Side-chain swaps in a minibinder against a bacterial PD(D/E)XK endonuclease domain

The target is a bacterial protein containing a PD(D/E)XK endonuclease domain. Its site combines strand residues, including Ala67, Asn69 and Thr118, with loops bearing Arg64, Leu66, Asn109 and Arg112. Helical Arg9, Arg123 and Lys124 add further positive charge.

Target sequence: MLTTETNNRSVSAATGEYLVLGELLKRNVEAYLAHGETQKGWDVVVIDSSGAKRVQVKTIDWPRQLAVNGTLTEGFDYLVVVLLDRENPRSRFFIFSCDELGSFLSAPNESRAGGKRTLTMSRKSMSGHLSVYEDNWKAILQKPPVPPK

The starting binder, a 79-residue helical protein: SVIEAAEDLFDKNPDIFLDLPEIKPETIREYLESDDPKAIEKARKEMRKALKGHPEVAEILDKNEDLLREVLAYVIASR

All structures and changes in binding described here are computed, and none has been checked by experiment. Each swap alters the binder, and each variant is compared with the working design, the best one so far.

Glu41Ala is predicted to be neutral. Neither side chain at this helix 4 position holds a steady contact with the target. Binder Ala77 gains a backbone hydrogen bond to target Gln65, but the starting design stays in place.

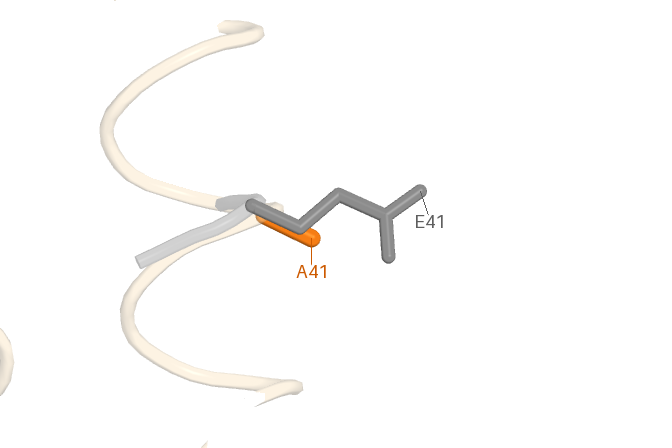
Glu41Ala, with no target residue near enough to draw; close-ups show old side chains in gray, new ones in orange and target residues in blue. These views use one predicted model apiece and draw its polar contacts as dashes; some don't hold up in repeat predictions, and the text doesn't count them.

Phe17Met with Ser78Ile lowers computed binding. Phe17, in helix 2, lies against target Leu66, Ala67, Thr118 and Thr120, whereas Ser78, in helix 6, only grazes the target. The variant has no reliable pose, so the cause is unresolved.

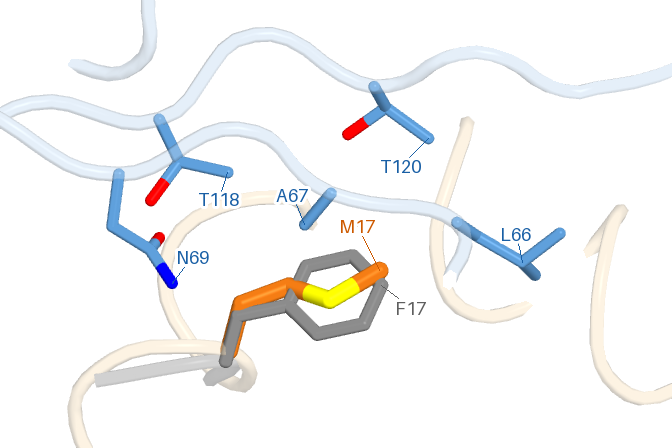
Phe17Met beside target Leu66, Ala67, Thr118 and Thr120.

Together, Leu18Tyr, Ser78Thr and Arg79Trp leave computed binding about the same. Leu18, in helix 2, rests on target Asn69, Asn109, Ala113, Lys116 and Arg117. Tyrosine gives up the last two but hydrogen-bonds to Asn69 and Thr118, perhaps an even trade. Thr78 and Trp79 make only glancing contacts, and the swaps are not kept.

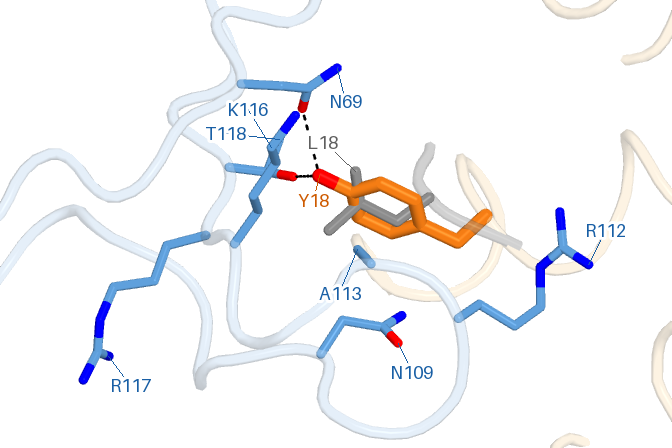
Leu18Tyr among target Asn69, Asn109, Ala113 and Thr118.

The combination of Asp8Gly, Asp19Tyr and Arg79Gln is predicted to be neutral and is set aside. Asp8 loses its salt bridge to target Lys124 and Asp19 its hydrogen bond to target Asn109, while the binder's terminal backbone gains hydrogen bonds to target Arg9. Either the lost bonds matter little or the gains offset them.

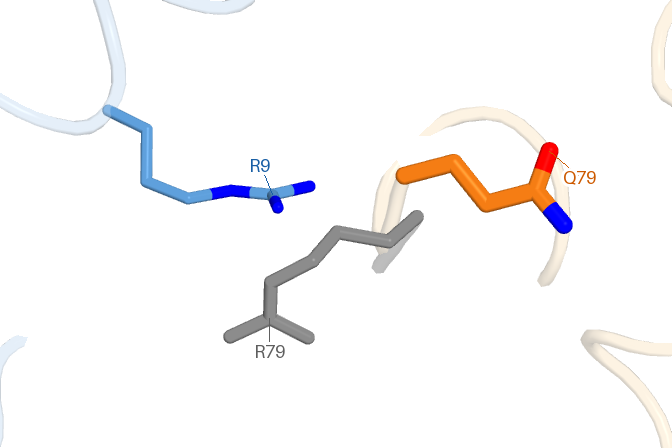
Arg79Gln next to target Arg9.

A variant carrying Asp11Val, Glu22Trp and Ser78Lys is predicted to bind more weakly. It removes the carboxylates that hydrogen-bond to target Ser122 and pair with target Arg112, and adds a positive charge near target Arg64. Any of these could hurt, and no dependable pose emerges to distinguish them.

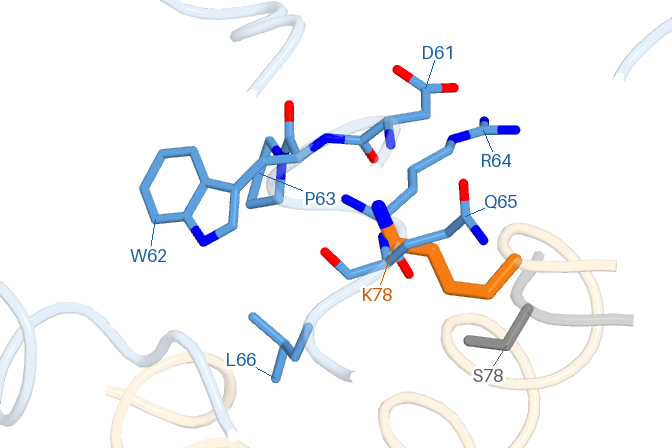
Ser78Lys, laid onto the earlier pose, near target Arg64, Gln65 and Leu66.

Phe17Lys alone is predicted to be deleterious. Its pose is uncertain, but a long cationic side chain plausibly sits poorly on the uncharged patch around target Ala67 and Thr118, with basic residues nearby.

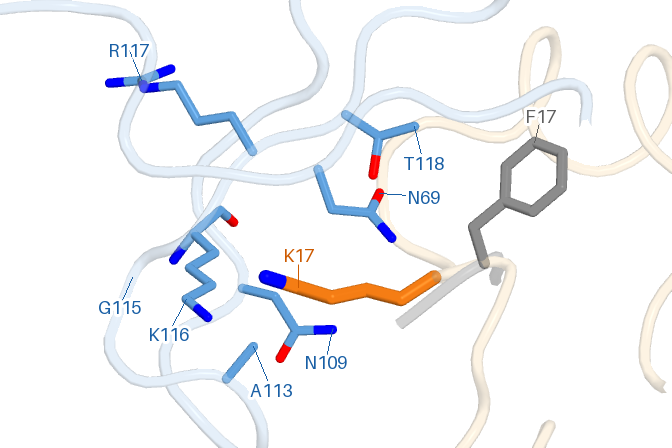
Phe17Lys, laid onto the earlier pose, near target Asn69, Lys116, Arg117 and Thr118.

With Pro14Tyr, computed binding goes down. The compact proline in helix 2 fits against target Ser106 and Thr118. Tyrosine may be too bulky there, although the model cannot place this variant with confidence.

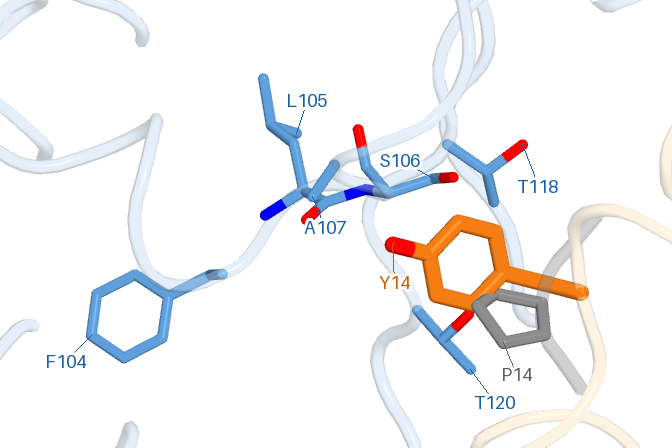
Pro14Tyr beside target Ser106, Ala107 and Thr118.

Ala77Pro plus Ser78Thr brings no clear change in computed binding and is not adopted. Ala77 contacts target Arg64 from the end of helix 6, where a proline might be tolerated. The pose is unreliable, however, so this is weak evidence of tolerance.

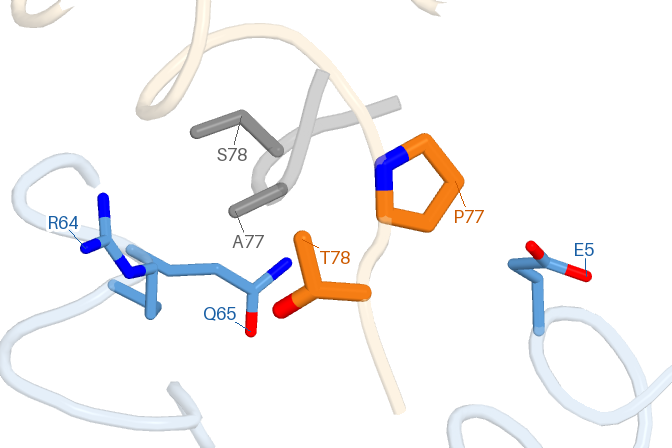
Ala77Pro and Ser78Thr near target Arg64 and Gln65.

Pro21Ser is predicted to be beneficial, and the variant becomes the working design. Neither residue steadily touches the target, but neighbouring contacts shift: binder Leu18 exchanges target Asn109 for Arg112, and binder Pro14 and Phe17 leave target Thr118 and Thr120, respectively. Replacing a rigid proline may let helix 2 settle differently, though the contacts alone do not explain the gain.

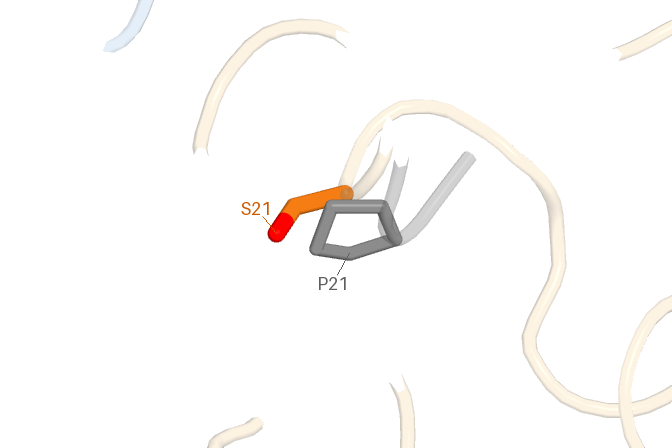
Pro21Ser, with no target residue near enough to draw.

Computed binding falls sharply with Glu7Lys, Phe17Leu and Glu33Asp, and no credible pose remains. Glu7, in helix 1, lies against target Leu66 and Ser122 and grips target Arg123 through a salt bridge and a hydrogen bond to its backbone. Reversing that charge is a likely cause, though Leu17 may contribute. Glu33 has no steady target contact.

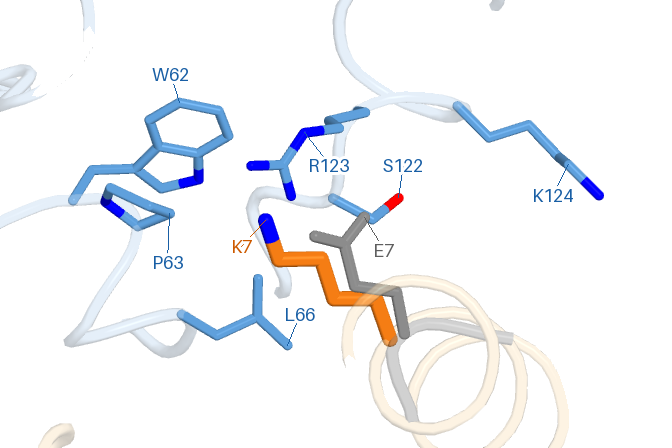
Glu7Lys, laid onto the earlier pose, near target Leu66, Ser122 and Arg123.

The pair Phe10Met and Phe17Asn is predicted to bind far more weakly. In the working design, Phe10 of helix 1 covers target Leu66, and Phe17 meets target Ala67 and Asn69. Both rings go at once and the pose becomes uncertain, so neither swap can be singled out.

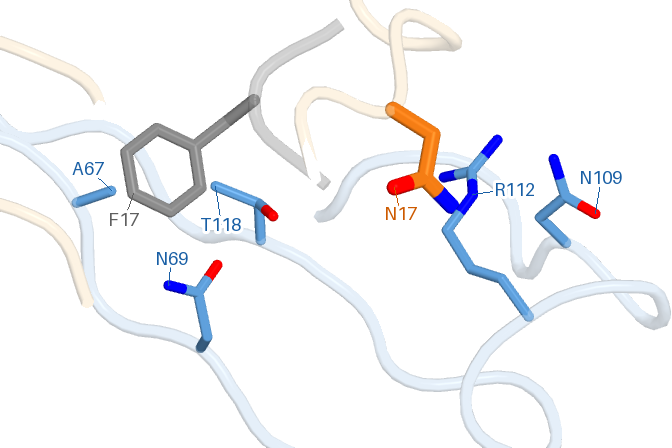
Phe17Asn, laid onto the earlier pose, near target Ala67, Asn69 and Thr118.

Phe10Val, Leu18Val and Arg79His are together predicted to be strongly deleterious. Valine is short and poorly suited to helices, and may fail to reach target Leu66 from position 10 or target Lys116 and Arg117 from position 18. No trustworthy pose is available to check this.

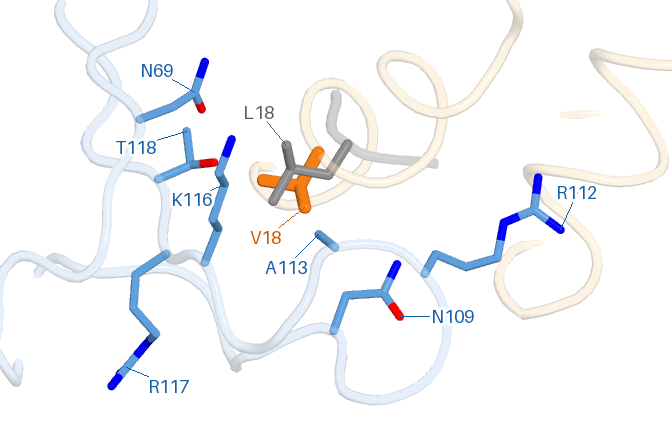
Leu18Val near target Asn69, Lys116 and Arg117.

For Glu7Asp with Phe10Lys and Ser78His, computed binding goes down steeply and the placement is unresolved. Aspartate keeps the charge but may be too short for both bonds to target Arg123, while lysine puts a charge beside hydrophobic target Leu66.

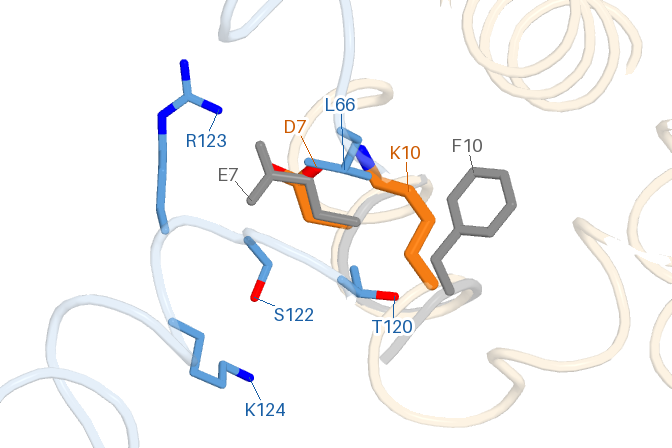
Glu7Asp and Phe10Lys, laid onto the earlier pose, near target Leu66 and Arg123.

Combining Phe10Trp with Asp11Gln gives much weaker predicted binding, again without a settled pose. The larger ring may crowd target Leu66, and glutamine may not reproduce the hydrogen bond from Asp11 to target Ser122.

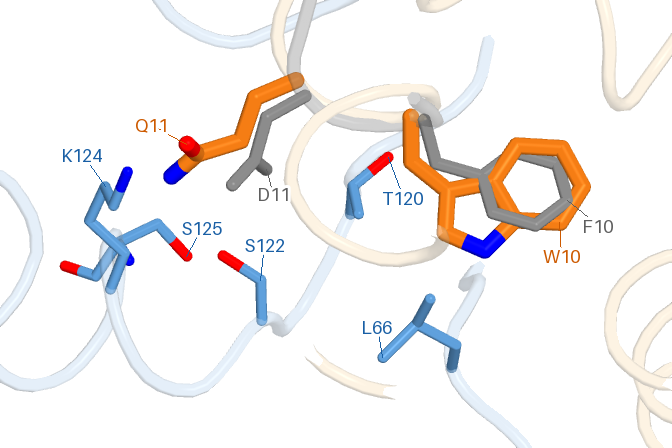
Phe10Trp and Asp11Gln, laid onto the earlier pose, near target Leu66 and Ser122.

Phe17Asn with Asp19Ala is predicted to bind far more tightly, and both swaps enter the working design. Asn17 keeps contact with target Ala67 and hydrogen-bonds to target Asn69, amide to amide. Ala19 gives up a salt bridge to target Arg112, but binder Glu22 now lies against that arginine and hydrogen-bonds to target Ser111, while binder Leu18 regains target Asn109. The two swaps share the credit. The earlier loss with Asn17 may therefore reflect Phe10Met, or a need for Ala19.

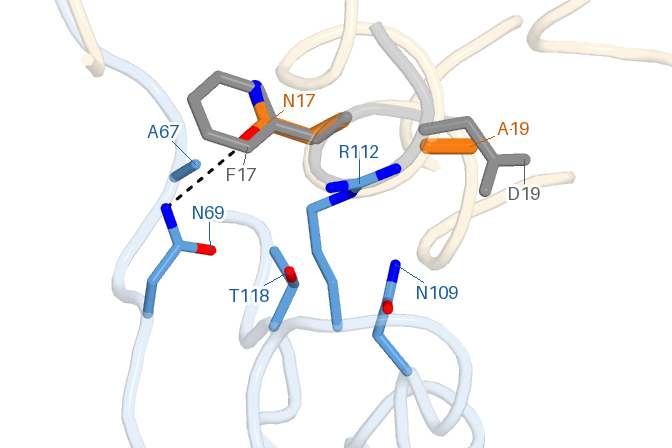
Phe17Asn and Asp19Ala near target Ala67, Asn69, Asn109 and Arg112.

Tyr74Ala with Ser78Thr is predicted to be deleterious. Tyr74, in helix 6, spans target Arg64 and Leu66, which alanine scarcely reaches, and binder Ala77 also loses Arg64. Thr78 picks up target Ala67. Since Ser78Thr appeared in two neutral variants, the missing ring is the likelier cause.

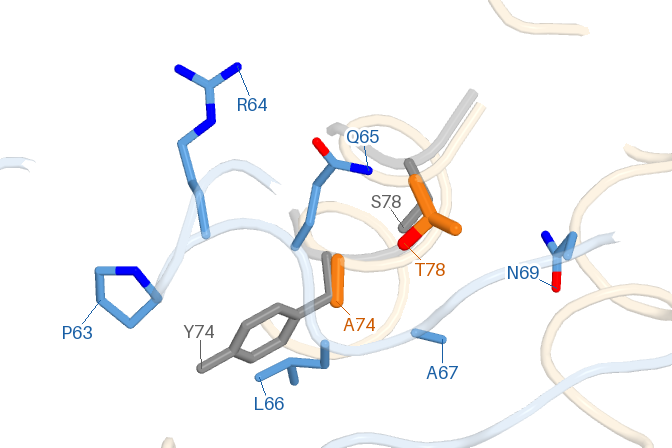
Tyr74Ala and Ser78Thr near target Arg64, Leu66 and Ala67.

Computed binding goes up with Glu26Lys, Glu70Gln and Arg79Gln, and all three are carried forward. Positions 26 and 70 have no steady target contact, while Gln79 removes a positive charge close to target Arg9. Elsewhere, binder Phe10 gains contact with target Leu66, and binder Asn17 shifts from target Ala67 to Thr118. Relief of repulsion is plausible but unproven, as Arg79Gln also appeared in a neutral variant.

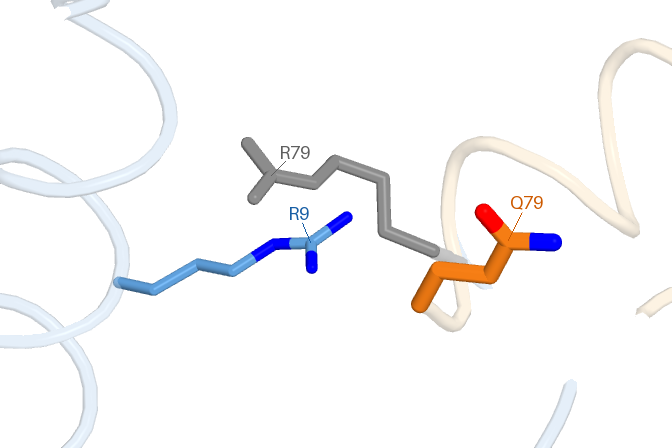
Arg79Gln beside target Arg9.

Asp11Ser, Leu18Glu and Ile76Val together cause a large drop in computed binding. They alter the hydrogen-bond partner of target Ser122 and put a charge in place of the well-packed leucine; Ile76 has no steady target contact. The resulting pose is too uncertain to interpret.

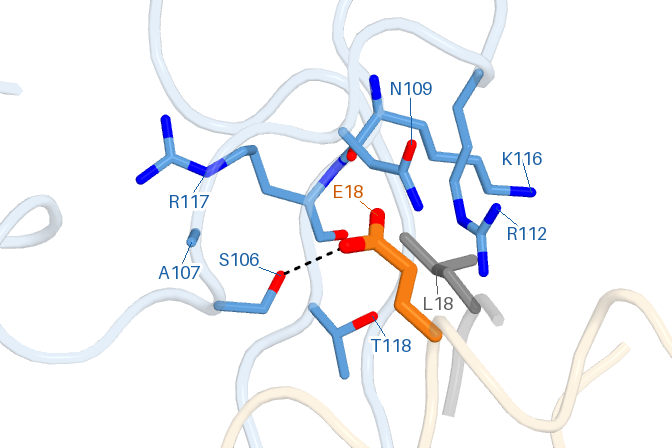
Leu18Glu near target Asn109, Arg112, Lys116 and Arg117.

With Leu18Glu and Ala77His, the binder is predicted to bind much more weakly. Glu18 only brushes the surface that leucine covered and forms no salt bridge despite nearby target Arg112, Lys116 and Arg117. Binder Glu22 also loses its bond to target Ser111. His77 adds a hydrogen bond to target Arg64, so lost packing at position 18 is the more probable explanation.

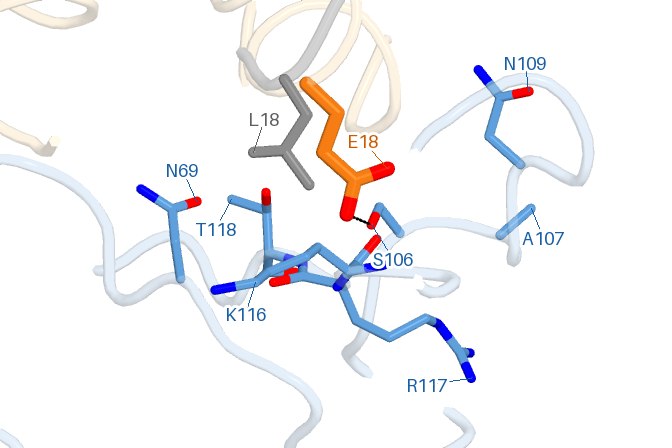
Leu18Glu near target Asn69, Asn109, Lys116 and Arg117.

The best design overall carries Phe17Asn, Asp19Ala, Pro21Ser, Glu26Lys, Glu70Gln and Arg79Gln. It has a confidently modelled interface and is predicted to bind far more tightly than the starting binder.

Final sequence: SVIEAAEDLFDKNPDINLALSEIKPKTIREYLESDDPKAIEKARKEMRKALKGHPEVAEILDKNEDLLRQVLAYVIASQ

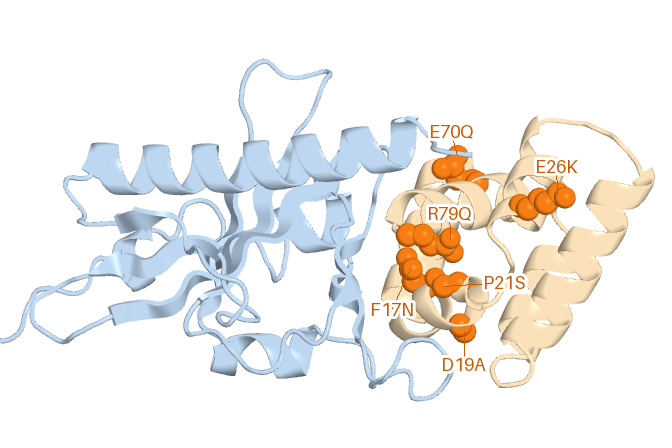
The final complex, with the target in pale blue, the binder in pale orange and the changed side chains as orange spheres.

Against this target, the predictions favor a binder that covers target Leu66 with Phe10 and Tyr74, engages target Arg123 with Glu7, and hydrogen-bonds to target Ser122 with Asp11. Along helix 2, they favor compact Pro14 against target Ser106, Asn17 near target Thr118 paired with Ala19, serine rather than proline at 21, and Glu22 at target Ser111 and Arg112. Binder position 18 appears to need a sizeable uncharged side chain, with leucine retained and tyrosine apparently tolerated. A neutral residue at 79 may suit target Arg9.

The predictions disfavor lysine at binder position 17, tyrosine at 14 and alanine at 74, and every variant that replaces Glu7, Phe10 or Asp11 fares worse, although many of these lessons rest on combined swaps. The site's positive charge does not make acidic residues useful everywhere: the models favor glutamate at 7, where it forms specific bonds, and disfavor it at 18, where it displaces hydrophobic packing.